Biochemist: The target is an ArsR family transcriptional regulator from Burkholderiales.

Target sequence: MPLLRVLEVLANAQRLEILRKLKTPGSFPPQDEGDPLVDGVCVSSIQEGQGLAFSTTSKYLADLASVGLVTVKRAGRWSYYRRDERAIAALAKRMAREL

Starting minibinder: FPSARFAARVAKALKSVWAQVKYVPRKRAEIAARGEEESPEGKEIERMMEALKAEGIRLLALTDVPESQSPDD

Predicted structure:
């Protein structure tokens, strides 16, 4: 993932807030299926927690996934998102090396 | 305090870093191609590179900070 693209994705208040709130998956509104701590947080719970349109929420999560900061797990009709903590923790080293 | 304001401040600062990452390394390379690394402009661009790295590292570390909330349960 190009560092410039990662910075571009993170330079949005709503995407950044989604990423930060996923640090506490249990804080999102309850989801019908799946455990937010084990499976991840489904798109509808993130949408409800952020107060955004569903399509906007899906787009922002796809943006975060496209640069490797979140992972998606599909189970039936549900898509679950969680942080990729290794990728996020590595960003400071990437900034130092790749710039 | 409101997490939305914190996220907005960090995102705004990251946008400035993102813009500089597009510009500063290109300018550094142009100066080097002219052999002007030791000029005032060359010295200034090196200072800007170091400041950009430090600011980027600081801001990226802030993306990993959980939201503050009252500890009362």
């Amino acid at each position: 993932m190009p560092l410039l693209r990662v910075l571009e994705v993170l330079a949005n208040a709503q995407r950044l807030e989604i990423l930060r709130k996923l640090k506490t998956p249990g804080s999102f509104p309850p989801q019908d299926e799946g455990d937010p701590l084990v499976d991840g947080v489904c798109v509808s719970s993130i949408q409800e927690g952020q107060g955004l349109a569903f399509s906007t929420t899906s787009k922002y999560l796809a943006d975060l996934a496209s640069v490797g900061l979140v992972t998606v797990k599909r189970a039936g009709r549900w898509s679950y998102y969680r942080r990729d903590e290794r990728a996020i923790a590595a960003l400071a080293k990437r900034m130092a090396r790749e710039l | 305090f409101p997490s939305a304001r914190f996220a907005a401040r960090v995102a705004k600062a990251l946008k400035s870093v993102w813009a500089q990452v597009k510009y500063v390394p290109r300018k550094r390379a142009e100066i080097a191609a002219r052999g002007e690394e030791e000029s005032p402009e060359g010295k200034e661009i090196e200072r800007m590179m170091e400041a950009l790295k430090a600011e980027g590292i600081r801001l990226l570390a802030l993306t990993d900070v959980p939201e503050s909330q009252s500890p009362d349960d």

Structural biologist: All structures and binding effects here are computed predictions that experiments would have to confirm.

Biochemist: The first trial is T63→Y + E67→Y. What happens?

Structural biologist: Binder T63, in helix 2, rests against target L16, while E67, in the following loop, touches target K21 near the like-charged E17. The pair ranks far worse than the start, our baseline. Y63 reaches target L16, R20 and E17, but Y67 finds no steady partner, and binder F6 and V65 lose their contacts with target R20. Crowding there is plausible, though neither replacement is isolated.

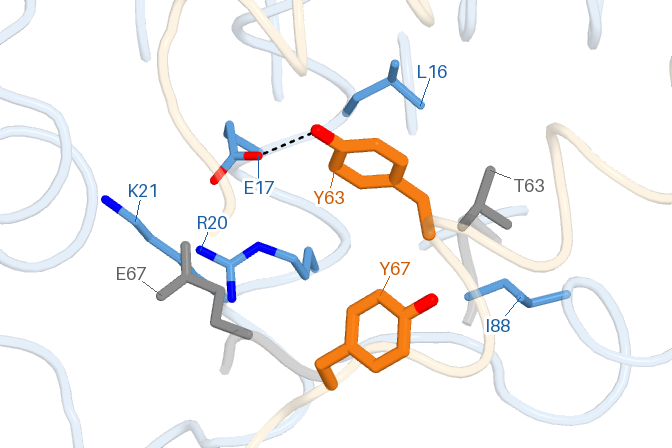
T63→Y + E67→Y, with old side chains gray, new ones orange, and target residues, including L16, E17, R20 and K21, blue. Only one of the repeated predictions is pictured each time, with dashes for its possible hydrogen bonds; the discussion ignores those that don't recur across predictions.

Biochemist: What about L62→F in helix 2?

Structural biologist: L62 only grazes target R20. The replacement is predicted to be very harmful. The ring settles against target L16 and R20, while binder F6 loses R20, so the two rings may compete for that arginine.

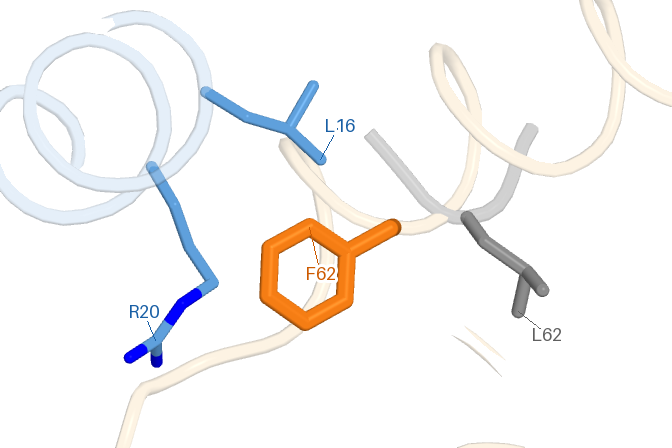
L62→F beside target L16 and R20.

Biochemist: And L52→W + D64→N, in the same helix?

Structural biologist: L52 touches target L99, and D64 forms salt bridges with target K23 and R83, close to the acidic E85. This ranks worse. W52 makes little contact beyond brushing target M95, and neutral N64 has a hydrogen bond to R83 in place of the bridges. Either replacement could be responsible.

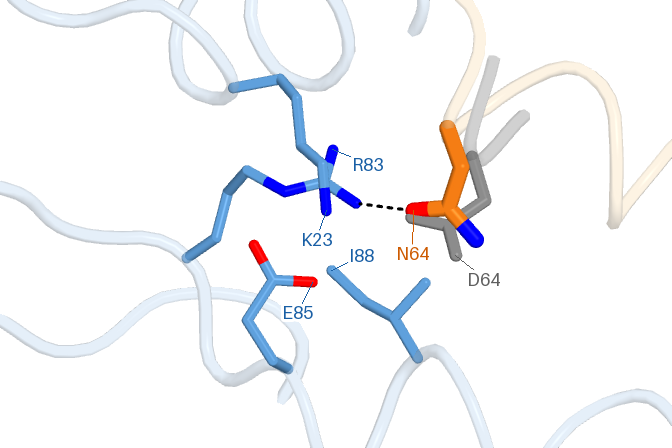
D64→N among target K23, R83, E85 and I88.

Biochemist: What does D64→G do alone?

Structural biologist: It removes the side chain bridging target K23 and R83, and the design ranks about the same, so the baseline stays. Glycine hardly reaches either residue. The bridges appear dispensable, perhaps because repulsion from target E85 offsets their benefit.

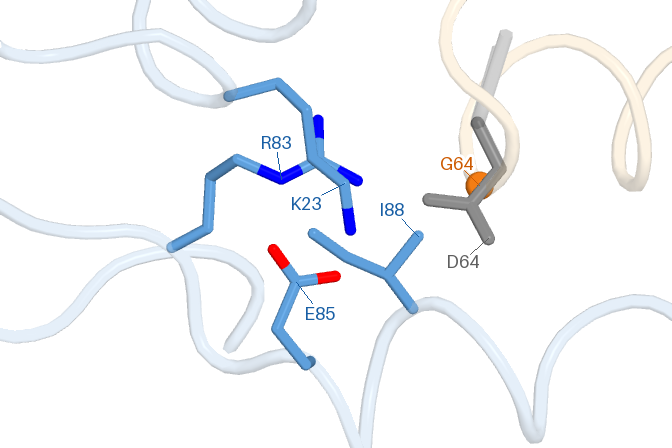
D64→G with target K23, R83, E85 and I88.

Biochemist: How does G56→L + L60→Y fare?

Structural biologist: Both sit in helix 2, where G56 skims target M95 and L60 lies against target L91 and M95. By the model, this variant is far less likely to bind. It has no reliable placement on the target, so new contacts can't be read. I suspect the added bulk keeps the helices apart.

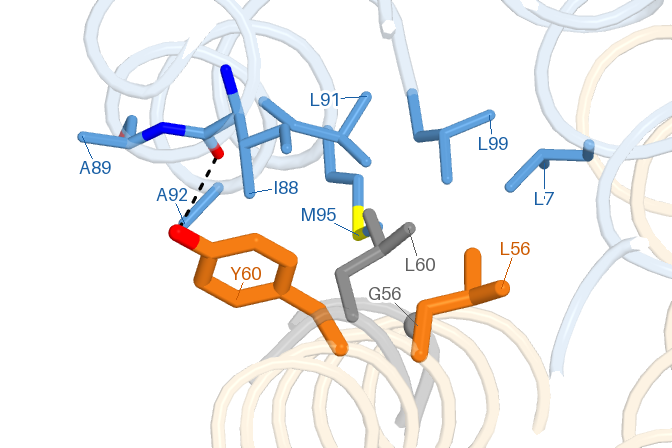
G56→L + L60→Y near target L91, A92 and M95.

Biochemist: What about W18→H + K53→F, one in each helix?

Structural biologist: W18 covers target L4, L7 and E8, and K53 leans on target L99. The pair is predicted to be harmless, without displacing the baseline. The binder shifts, leaving H18 just brushing target A11 while F53 meets target L3, L7, M95 and E98. New hydrophobic packing may make up for what the tryptophan supplied.

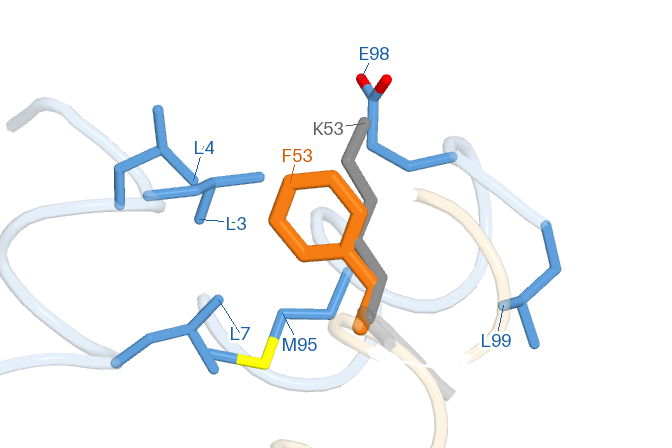
K53→F near target L3, L7, M95 and E98, with the old binder laid onto the new pose.

Biochemist: And K15→Q + G56→R?

Structural biologist: K15, in helix 1, has only a glancing contact with target A11, as G56 does with target M95. This trial ranks far worse, and no dependable bound arrangement emerges. Arginine may fit poorly by that hydrophobic patch, or losing the lysine may matter.

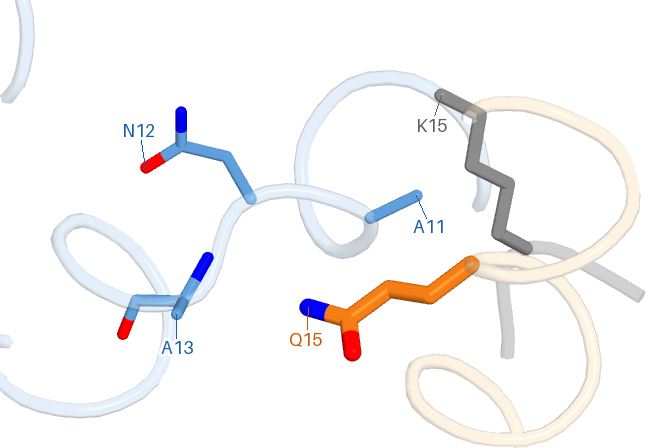
K15→Q beside target A11, N12 and A13.

Biochemist: What comes of D64→Y + P66→E?

Structural biologist: D64 pairs with target K23 and R83, and loop residue P66 lightly touches target R20 and K23. Together the replacements are predicted to be very harmful. The binder's position becomes uncertain, so I can only guess that tyrosine is too large or that the loop needs proline's stiffness.

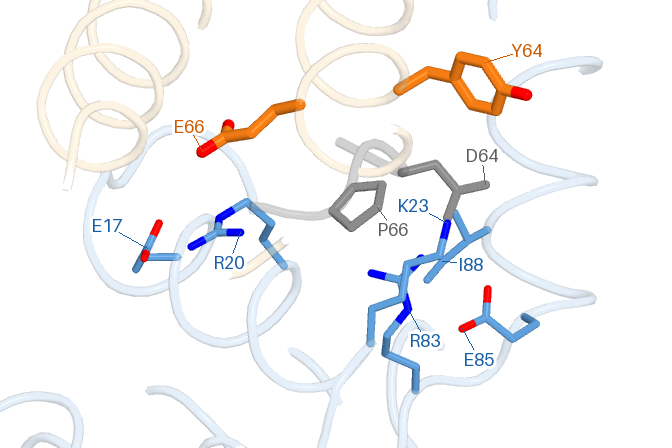
D64→Y + P66→E near target R20, K23, R83 and E85.

Biochemist: How about K15→E by itself?

Structural biologist: This reverses the charge of the lysine that grazes target A11. The model makes binding far less likely and gives no trustworthy pose. Such a faint contact doesn't explain that. Repulsion from acidic residues on this target face, such as E8, is one possibility.

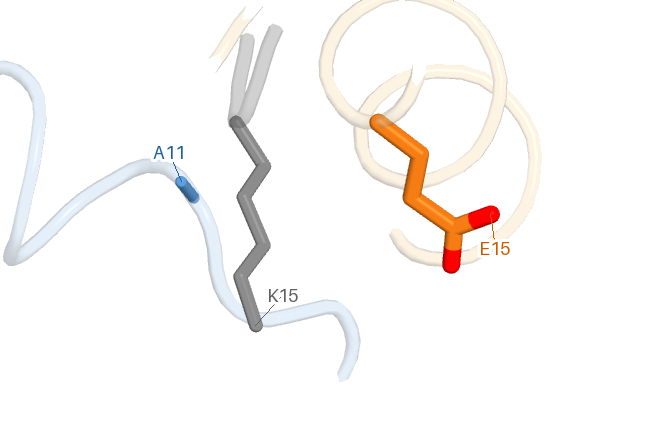
K15→E beside target A11, with the variant laid onto the earlier design's pose.

Biochemist: What does L14→F do in helix 1?

Structural biologist: L14 nestles against target L10 and A11. Phenylalanine ranks worse. It keeps both contacts and adds target L7, but binder L52 and I57 lose target L99 and A92, respectively. The larger ring may nudge helix 2 out of position.

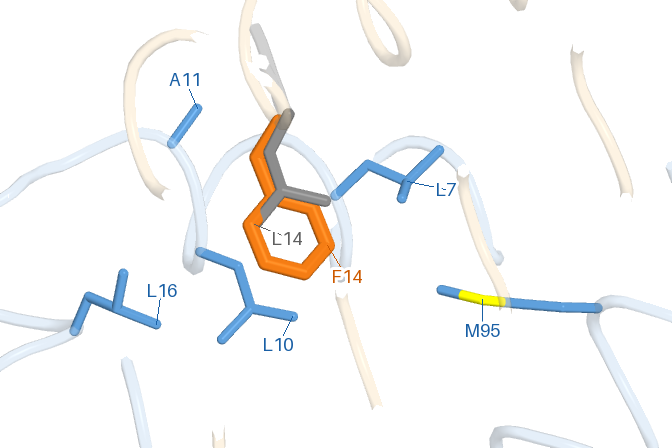
L14→F among target L7, L10 and A11.

Biochemist: And D64→L?

Structural biologist: The aspartate bridging target K23 and R83 becomes hydrophobic, and the prediction is that this is harmful. L64 touches target I88, while binder V65 loses its backbone hydrogen bond to target R20. Since glycine is tolerated, the likelier problem is greasy bulk among charged neighbors rather than the missing bridges.

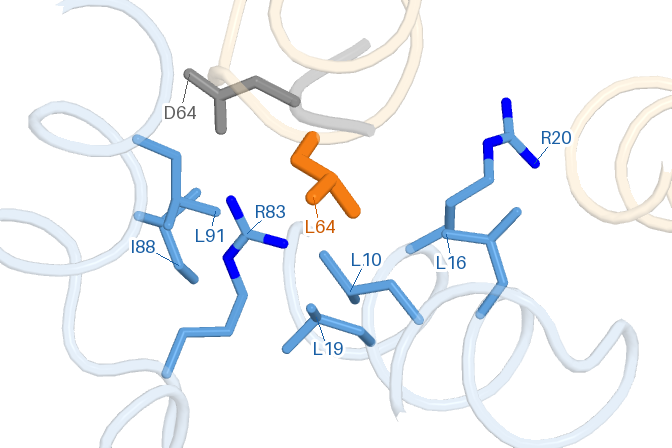
D64→L with target R20, R83 and I88.

Biochemist: What happens with T63→L?

Structural biologist: T63 contacts target L16. Leucine ranks better, and this design becomes the baseline. L63 reaches target L10, L16 and I88 and makes a backbone hydrogen bond to R83, while binder L62 gains one to target R20. Leucine probably fills this hydrophobic patch more fully than the short, polar threonine.

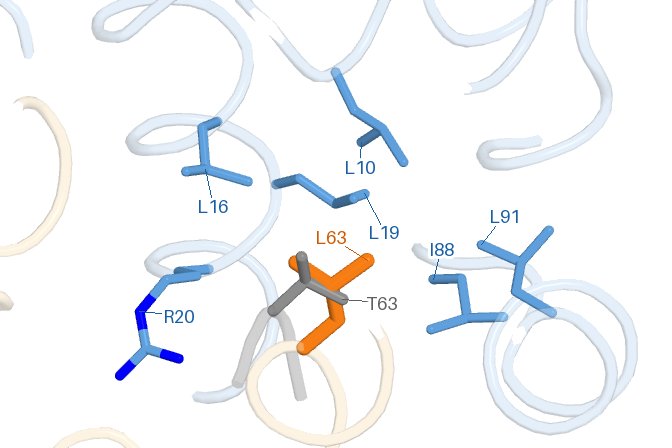
T63→L among target L10, L16, L19 and I88.

Biochemist: On that baseline, how does I57→Y + L62→W do?

Structural biologist: I57, in helix 2, sits against target A92, M95 and A96, and L62 has that backbone bond to target R20. The variant ranks far worse. Y57 scarcely touches the isoleucine's partners, and W62 lies on target L16 and R20 as binder F6 loses R20. Either ring may be too bulky for its site.

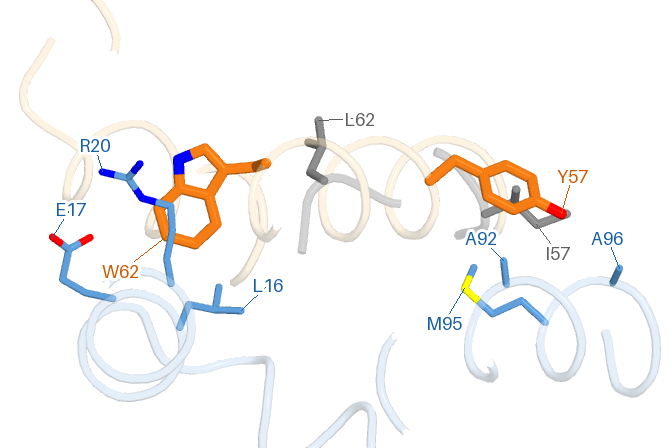
I57→Y + L62→W with target L16, R20, A92, M95 and A96.

Biochemist: What about W18→I + P25→Q, both in helix 1?

Structural biologist: W18 spans target L4, L7 and E8, while P25 just reaches target L99. The pair is predicted to be helpful, and both join the baseline. I18 keeps target L7 and E8, and Q25 stays peripheral. Binder K22 gains a salt bridge to target E8, and binder R28 a hydrogen bond to the backbone of target L99. Removing proline may steady the helix, or isoleucine may let it seat more closely; the trial can't separate them.

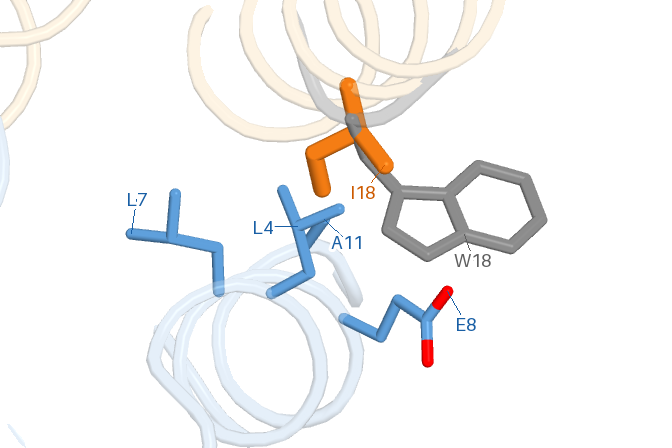
W18→I beside target L4, L7, E8 and A11.

Biochemist: And L62→F + V65→L?

Structural biologist: Both old residues make backbone hydrogen bonds to target R20. The ranking is essentially unchanged, and neither replacement is kept. F62 again meets target L16 and R20 while binder F6 loses R20, so that loss alone can't explain the earlier penalty for L62→F. L65 makes little contact, but binder P66 gains a backbone bond to R20. That bond, or the altered baseline, may compensate.

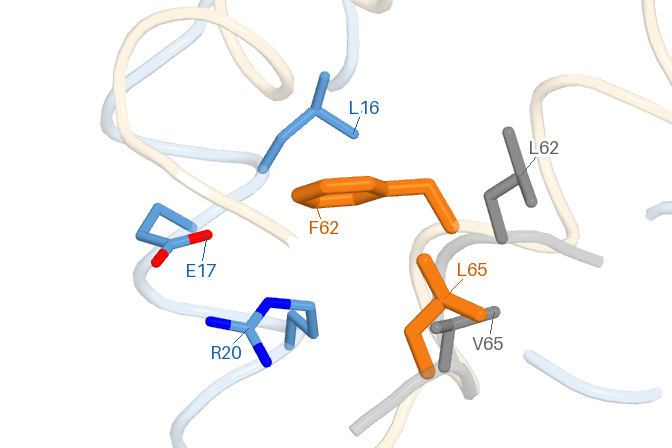
L62→F + V65→L near target L16, E17 and R20.

Biochemist: How does F6→Y + K53→Q compare?

Structural biologist: F6, in helix 1, rests on target R20. K53 now touches target A96 and L99 and hydrogen-bonds to the A96 backbone. These replacements are predicted to be harmless, and the baseline stands. Y6 retains R20, while Q53 touches L99 and bonds to the backbone of target M95 and A96. Each seems to do its predecessor's job.

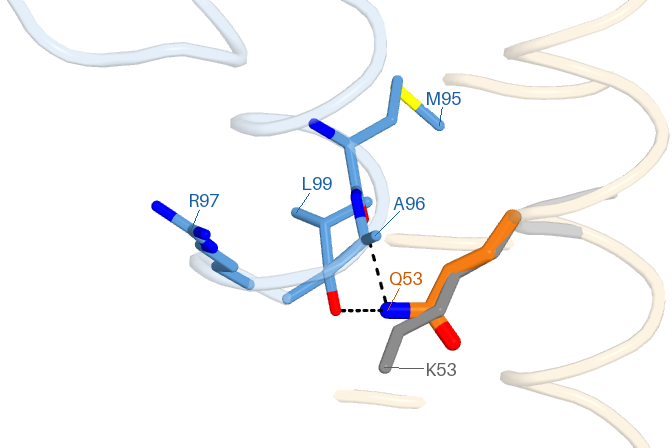
K53→Q beside target M95, A96 and L99.

Biochemist: What about F1→S + S70→V, in the binder's terminal loops?

Structural biologist: F1 lies against target G49 and Q50, and S70 skims target R20. By the model, the variant is more likely to bind, so it becomes the baseline. S1 and V70 only brush target E17 and R20, respectively. Binder A4 gains a backbone hydrogen bond to E17, and binder E67 no longer sits near that like charge. The benefit may be indirect, and neither replacement can take sole credit.

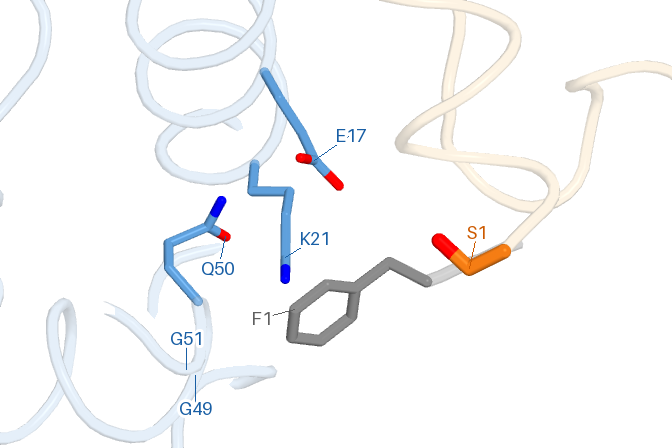
F1→S with target E17, G49 and Q50.

Biochemist: Which design ranks best overall?

Structural biologist: That one, carrying F1→S + W18→I + P25→Q + T63→L + S70→V. It ranks far better than the start, and its interface is predicted with confidence.

Final sequence: SPSARFAARVAKALKSVIAQVKYVQRKRAEIAARGEEESPEGKEIERMMEALKAEGIRLLALLDVPESQVPDD

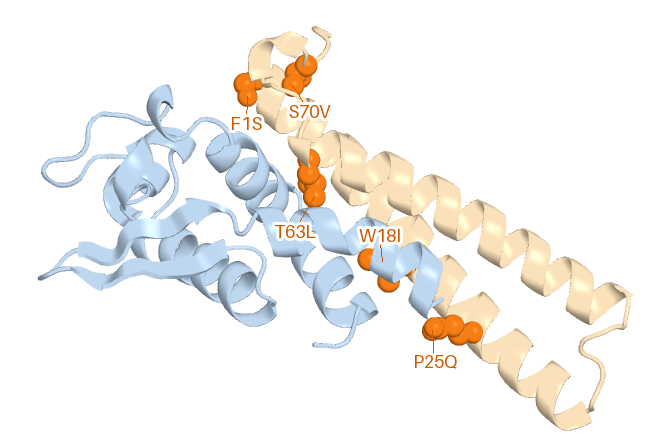
The final complex, with the target pale blue, the binder pale orange, and side chains that differ from the start as orange spheres.

Biochemist: So what does this target want from a binder?

Structural biologist: The predictions favor medium-sized aliphatic side chains across two helices. In helix 1, V10, L14, I18 and V21 cover target L16, L10, L7 and L4. In helix 2, I57 and L60 meet target L91, A92 and M95, while leucine at 63, the only replacement shown to help alone, now lies against target L10, L16 and L19.

Polar contacts line the edges: binder S3 and A4 with target E17, binder K22 with target E8, and binder L62, V65 and E67 with target R20. Position 53 appears adaptable, and 64 accepts aspartate or glycine.

The predictions argue against an acid at binder position 15, phenylalanine at 14 and leucine at 64, while a ring at 62 is risky and depends on context. They also disfavor bulk at 56 and tyrosine at 57, 60, 63 or 64, although that evidence comes only from paired replacements.